# Fitting a helical minibinder to shikimate kinase

A site that mixes charged side chains, glycine-rich loops and hydrophobic patches poses a chemical problem: a binder has to cover the greasy surfaces while compensating polar groups for the water they lose. Here the site belonged to shikimate kinase from [Eubacterium] infirmum, and the binder was a three-helix protein of 67 residues.

Target sequence: MNNLYIIGFMGSGKTSLASELDKISENKKINVDALIEKKLGMSISEIFAIHGEAFFRKHEHELLSEISKHDNQIVDCGGGLPLTPENRKLIKTSGRCIYLKVSPNAVLQRLKSDESRPLLENKKSIKEISLMLDKRVPFYESIADISIETDNFTTKEIAEKLIPYL

Starting binder: MRAEDFPDIDAMLAYSLREIEEGGEDADVKLDAFDRIMDRHEDDPEAGLAEFLAFLRLFEAEKRARQ

Folding the sequences together gives this model.
Amino acid sequence: MNNLYIIGFMGSGKTSLASELDKISENKKINVDALIEKKLGMSISEIFAIHGEAFFRKHEHELLSEISKHDNQIVDCGGGLPLTPENRKLIKTSGRCIYLKVSPNAVLQRLKSDESRPLLENKKSIKEISLMLDKRVPFYESIADISIETDNFTTKEIAEKLIPYL
Amino acid sequence: MRAEDFPDIDAMLAYSLREIEEGGEDADVKLDAFDRIMDRHEDDPEAGLAEFLAFLRLFEAEKRARQ
């Protein structure tokens, strides 16, 4: 299996990178969260709120298992997907994994464009949330074949670095 | 959402962000939801925040219904 899995936290640019790679590759682009929503007929928000995290993780793993049986895919992985040991195993055995690293400060900069929402007015909280996500890095690093620091690169520059892996 | 619990949407959001930061009862599920929702809206953070607020309303309503 020669799939390319993209992992990373909010603000890392996973979806943008998947789109750029899709432009320069014959590989099929897969968005895992979108497929979960289609399978269950519910938004991510509804699934988490109504059924909880464990239910979501079960369906996430089942769908990733089906994805891993096919080749030549660019797989945009939802946040938190690498926290599940069985998902980490599926990724390691069915392709290569690209971890897009982003600093809390870069996340803050990417979210600051609007002034009308309480979250953006409380920028300290966004940075603190990013630091909480940072505690999960060992799970992401453990399966990364390539880790890319995204803070100072455009999506196109990152895609160019990845051409040898397509 | 009951008015007694959260006088407005901004109070609910501030409480939930503090819960995530401090590791409260629902911190992990809210952190996971926030990460995925904001990631899904990487080009439109305001849409992401709106969806997260909608998630919080539903989450608190579902939690209330179980009590």

All structures and effects on binding were a prediction model's presumably reasonable guesses, not measurements. At each step a script made substitutions in the running best, and they were carried forward only if predicted binding improved.

## Step 1: M38R/R66M

Binder M38, in helix 2, lay against target M10 and L111, while R66, in helix 3, hydrogen-bonded to the target's I50 backbone. With M38R/R66M in place, predicted binding was weaker than for the running best. R38 kept only M10, and M66 found no lasting partner. A charge in a hydrophobic spot may have been costly, though the lost hydrogen bond could also have mattered.

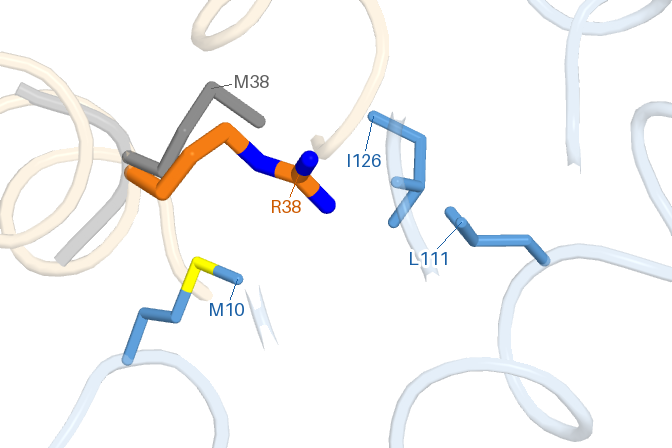
M38R near target M10, L111 and I126, with the old side chain gray, the new one orange and target residues blue. Dashes in these pictures mark polar contacts in a single prediction; the text counts only contacts that most of the models share.

## Step 2: R40H/E46D

Binder R40, in helix 2, formed a salt bridge with target E37; E46, in helix 3, grazed target D114 and R117. Judged against the running best, this variant's modelled hold was neither firmer nor looser. H40 hydrogen-bonded to E37 and D46 paired with R117, so the new salt bridge may have offset the lost one.

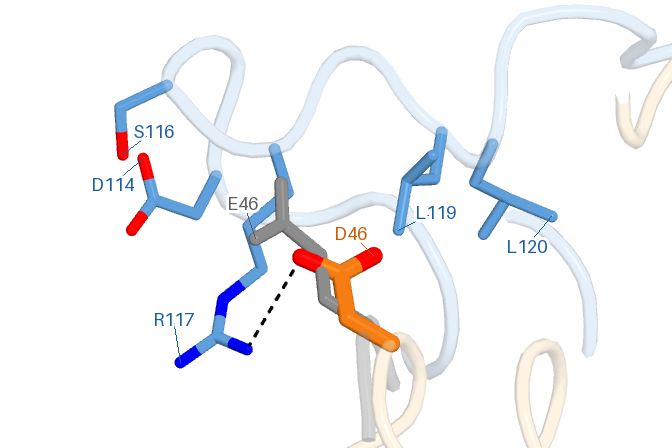
E46D beside target D114, S116 and R117.

## Step 3: E46Q/E51Q

In binder helix 3, E46 skirted target D114 and R117, and E51 hydrogen-bonded to target S45. When introduced into this binder, E46Q/E51Q had no predicted effect on binding. Q46 met target S116 and Q51 still bonded to S45, suggesting that neutral amides could stand in for these acids.

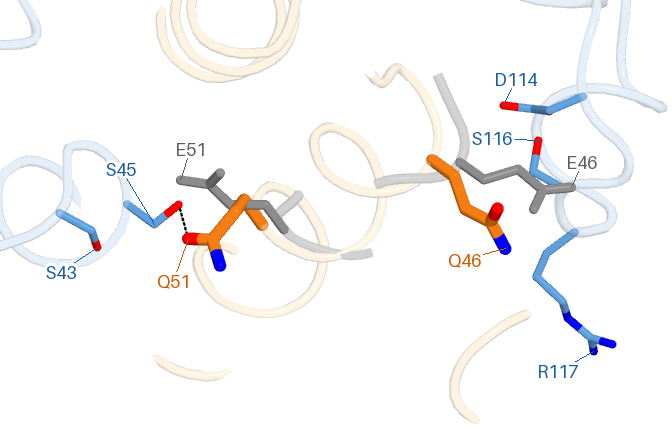
E46Q/E51Q with target S45, S116 and R117.

## Step 4: L13F/D32Y

Binder L13, in helix 1, touched target L119. D32, in helix 2, touched target F48 and formed salt bridges with R57 and R136, close to the like-charged E53. The way I read the prediction, L13F/D32Y was a non-event for binding. F13 reached target L108, L111 and I129, while Y32 lay against F48, E53 and R57. Added packing and reduced repulsion perhaps balanced the lost salt bridges.

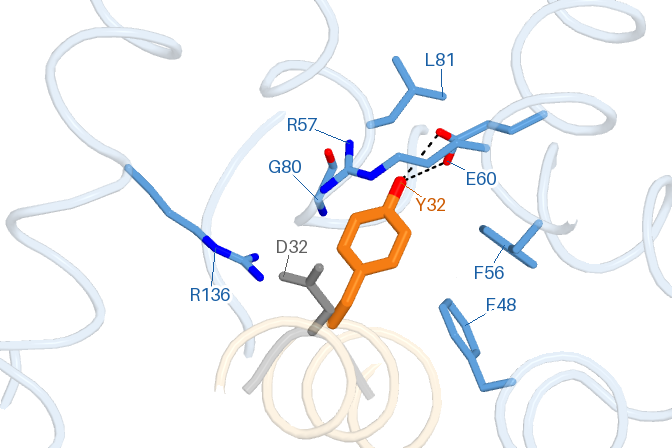
D32Y among target F48, R57 and R136.

## Step 5: D35Y/D39V

In binder helix 2, D35 hydrogen-bonded to the target's M10 backbone and touched L133; D39 touched target M10 and paired with K14. With D35Y/D39V in place, computed binding was about the same as for the running best. Y35 bonded to the backbone of target G8 and F9, and V39 rested on F9, possibly making up for the lost polar contacts.

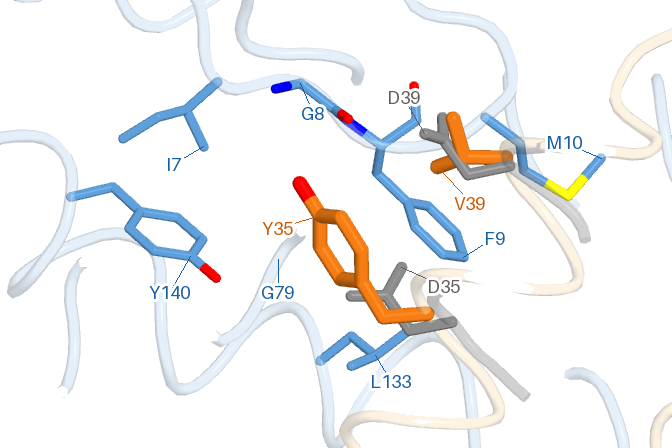
D35Y/D39V with target G8, F9, M10 and Y140.

## Step 6: I20Y/R66M

Binder I20, in helix 1, touched target I129, and R66 bonded to the target's I50 backbone. Against the running best, the predicted hold was no firmer or looser. Y20 reached target K135, while M66 again lacked a stable contact. R66's hydrogen bond thus looked dispensable, pointing suspicion at M38R in step 1.

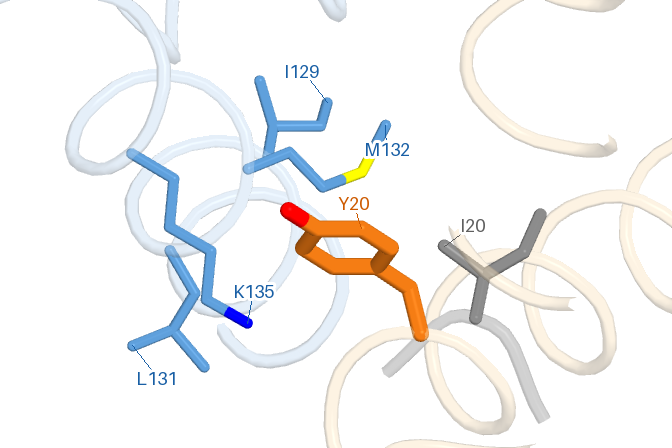
I20Y near target I129, M132 and K135.

## Step 7: D35E/E62Q

Binder D35 bonded to the target's M10 backbone, and E62, in helix 3, leaned on target I50. Introducing D35E/E62Q left expected binding essentially unchanged. E35 traded the backbone bond for a salt bridge with target R136, apparently a fair exchange, while Q62 only brushed target A49 and I50.

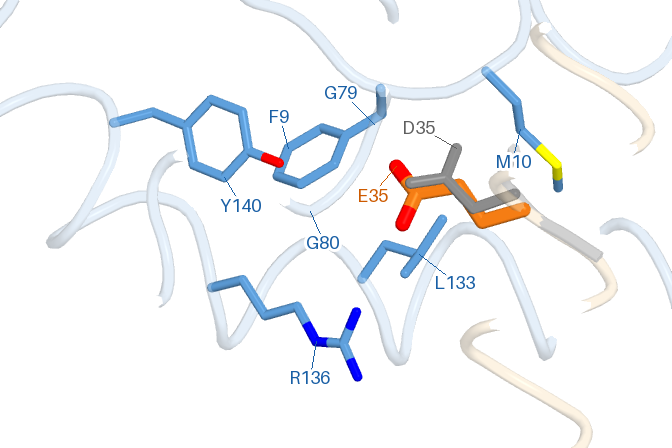
D35E with target M10, G79, L133 and R136.

## Step 8: D35A/R40P

Binder D35 engaged target M10 and L133, and R40 paired with target E37. As I saw it, D35A/R40P was a large loss for predicted binding. A35 merely touched M10, P40 had no steady partner, and binder R36 lost its bond to the target's G79 backbone. Proline may have distorted helix 2, compounding the polar losses, but neither substitution was tested alone.

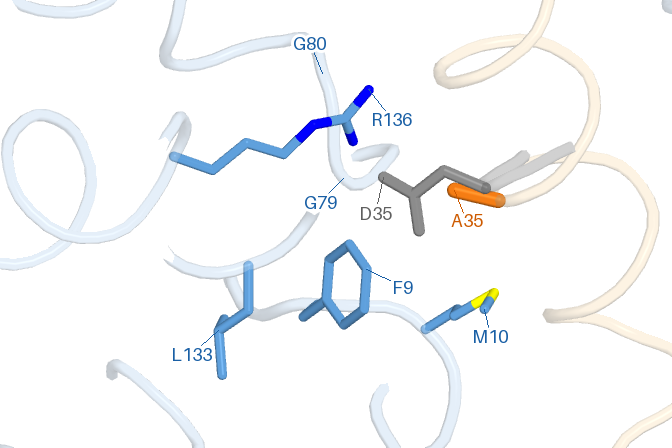
D35A near target F9, M10 and L133.

## Step 9: I20D/D32N

Binder I20 rested on target I129, while D32 paired with target R57 and R136. With I20D/D32N in place, modelled binding roughly matched the running best. The binder shifted, D20 made no lasting contact, and N32 hydrogen-bonded to target E53 and R136. Neutral hydrogen bonds seemed an adequate replacement for charge here.

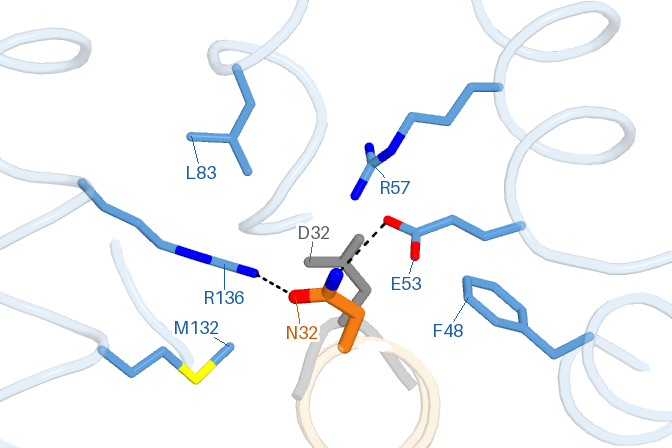
D32N among target E53, R57 and R136.

## Step 10: I20D/E21D

In binder helix 1, I20 and E21 touched target I129 and E128, respectively. Judged against the running best, the computed hold was neither tighter nor slacker. Neither aspartate found a stable partner, although binder D10 gained a hydrogen bond to target S125. This end of helix 1 probably contributed little.

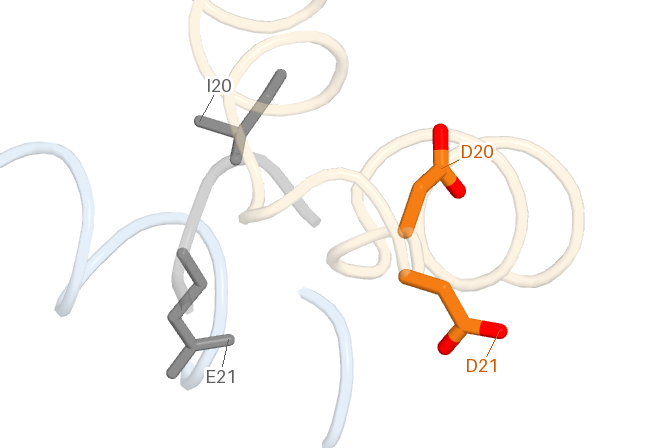
I20D/E21D, with the old binder laid onto the new pose and no target residue near enough to draw.

## Step 11: L49F/L58A

In binder helix 3, L49 lay against target R117, L119 and L120, and L58 against target E46, A49 and I50. When introduced, L49F/L58A made no appreciable difference to predicted binding. F49 met target L119 and I126, while A58 scarcely reached A49. Either the changes offset each other or neither leucine was essential.

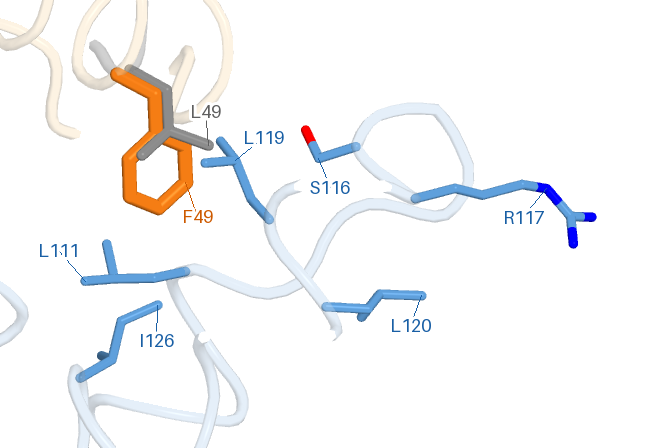
L49F with target R117, L119, L120 and I126.

## Step 12: F55Y/L58M

Binder F55, in helix 3, covered target S45, F48 and A49, while L58 covered target E46, A49 and I50. To my eye, F55Y/L58M was a gain for predicted binding, and it became the running best. Y55 kept the same partners, and M58 exchanged I50 for S45. Farther away, binder D10 gained contacts with target R117 and L119, and binder L13 with target L111. A hydroxyl and a flexible methionine may suit this partly polar surface, but the contacts did not single out a cause.

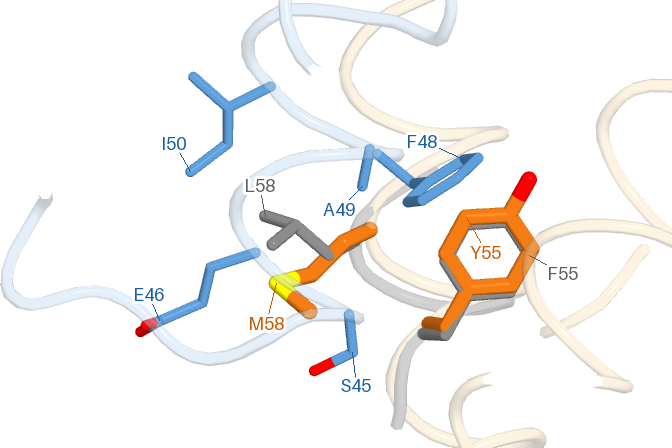
F55Y/L58M against target S45, E46, F48, A49 and I50.

## Step 13: R18Y/R36G

Binder R18, in helix 1, sat near the target's like-charged K124. R36, in helix 2, formed salt bridges with target D33 and E60 while lying against I44, F48, F56 and G80. With R18Y/R36G in place, predicted binding was far weaker than for the running best. The binder could not be placed reliably, leaving no contacts to interpret. Glycine plausibly emptied the R36 pocket and loosened the helix, though R18Y might have contributed.

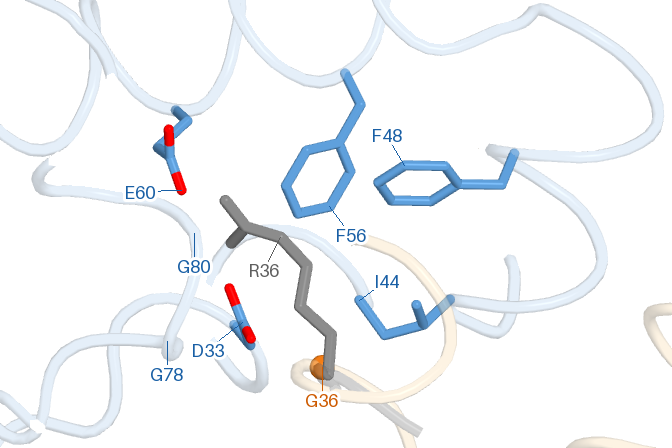
R36G laid onto the earlier design's pose, with target D33, F48, F56 and E60.

## Step 14: I9R/A54R

Binder I9, in helix 1, grazed target R117; A54, in helix 3, had no regular partner. Judged against the running best, this variant's modelled hold was firmer, and both substitutions were carried forward. R9 hydrogen-bonded to the backbone of target L111 and K112, and binder D10 bonded to target S113 while releasing L119. R54 stayed unengaged. New anchoring of helix 1 seemed the likeliest reason, although an indirect effect of R54 remained possible.

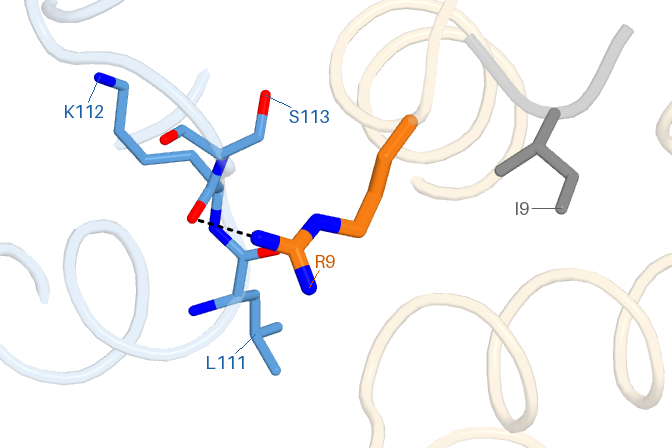
I9R beside target L111, K112 and S113, with the old binder laid onto the new pose.

## Step 15: A33F/R36L

In binder helix 2, A33 touched target F48, while R36 paired with target D33 and E60 and bonded to the G80 backbone. When introduced into this binder, A33F/R36L impaired predicted binding. F33 covered target I44, S45 and F48, and L36 touched target F48, F56 and G78. Hydrophobic packing apparently could not replace arginine's polar bonds.

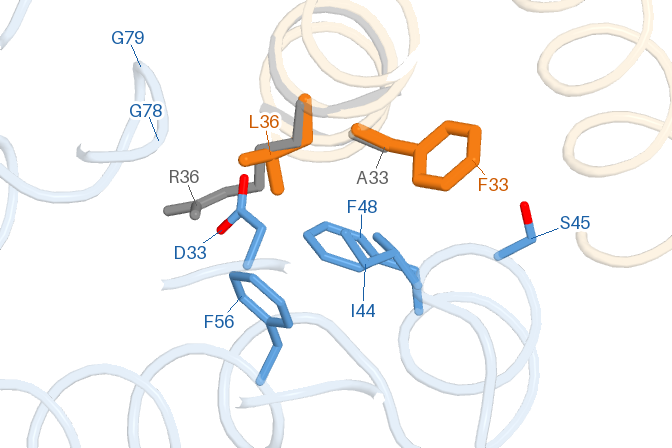
A33F/R36L among target D33, I44, F48 and F56.

## Step 16: L31F/D35Q

In binder helix 2, L31 touched target F9, M132 and R136; D35 bonded to the target's M10 backbone and now paired with R136. The way I saw it, L31F/D35Q was a non-event for computed binding. F31 added target K135, and Q35 hydrogen-bonded to target R136 and Y140, again suggesting that position 35 could switch polar partners.

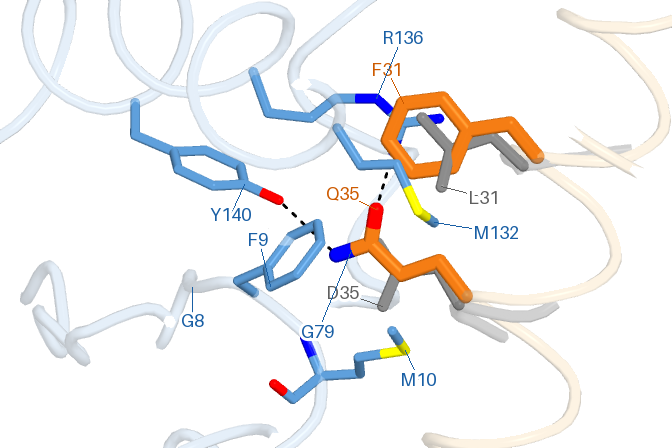
L31F/D35Q with target F9, M132, R136 and Y140.

## Step 17: V29L/R36L

Binder V29, in helix 2, touched target F48 and E53, and R36 bridged target D33 and E60. With V29L/R36L in place, expected binding was weaker than for the running best. L29 kept valine's partners, whereas L36 lay against target I44, F48, F56 and G78 without polar bonds. Together with step 15, this implicated the loss of arginine.

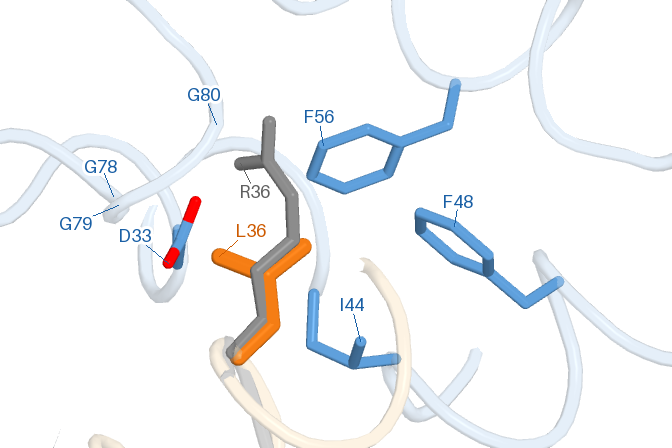
R36L near target D33, I44, F48 and F56.

## Step 18: A11L/A14L

In binder helix 1, A11 brushed target R117, and A14 had no consistent contact. Compared with the running best, the predicted hold was neither firmer nor looser. L11 settled against R117 and L14 just reached target E121 and S125, polar neighbours that probably offered leucine little.

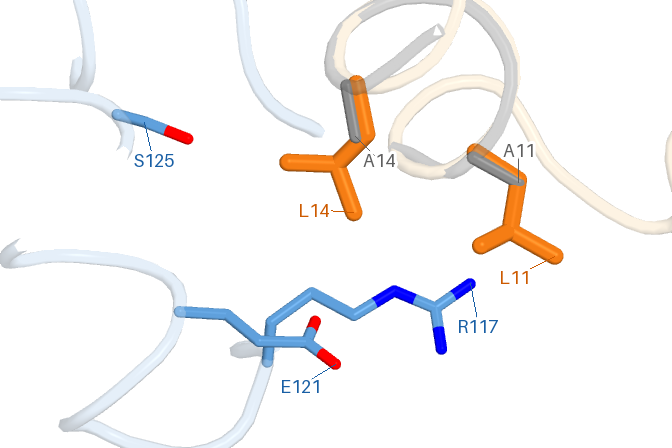
A11L/A14L with target R117, E121 and S125.

## Step 19: D32Y/A33W

Binder D32 paired with target R57 and R136 and, like binder A33, touched target F48. Introducing D32Y/A33W impaired modelled binding. Y32 met target R57 and G80 without salt bridges, W33 spread across target I44, F48, E53 and F56, and binder R36 lost touch with F48. Since D32Y was tolerated in step 4, crowding by tryptophan, alone or with tyrosine, seemed likely.

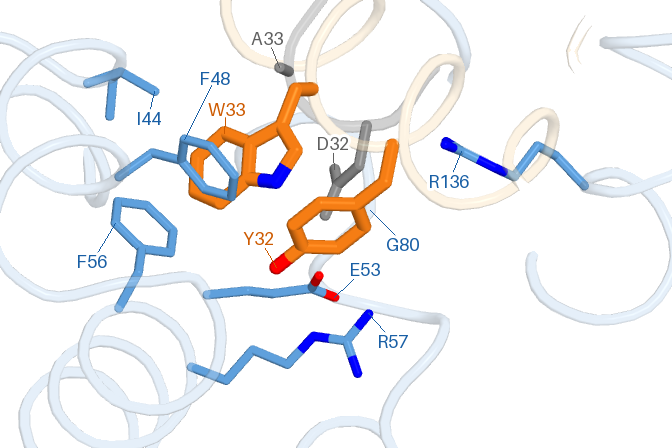
D32Y/A33W among target I44, F48, F56 and R57.

## The overall best design

The best design came from step 14 and carried I9R/A54R/F55Y/L58M. It was predicted to bind far better than the start, with a confidently modelled interface.

Final binder: MRAEDFPDRDAMLAYSLREIEEGGEDADVKLDAFDRIMDRHEDDPEAGLAEFLRYLRMFEAEKRARQ

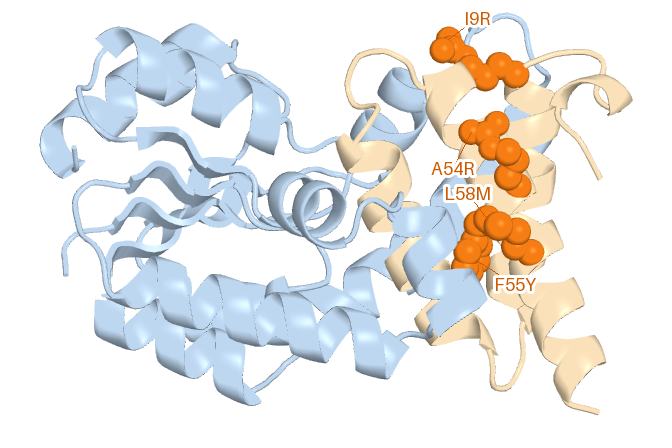
The whole final complex, with the target pale blue, the binder pale orange and side chains that differ from the start as orange spheres.

## What this target wants from a binder

The predictions favored an interface centred on helix 2, above all on arginine at binder position 36. Its long stem lay against target I44, F48 and F56, while its charged tip reached D33 and E60. Binder position 35 accepted varied hydrogen-bonding side chains, and position 32 did not strictly need a charge. Keeping position 33 small and position 38 hydrophobic looked safest.

The predicted gains came in pairs on the flanking helices: binder Y55 and M58 over the target's S45 to A49 surface, and binder R9, which bonded to the backbone of target L111 and K112, alongside the unengaged R54. Binder positions 11, 14, 20, 21 and 46 appeared permissive.

The predictions argued against removing binder R36 or placing large aromatics beside it at position 33. More tentatively, they disfavored arginine at 38, and proline in helix 2 combined with loss of the polar group at 35.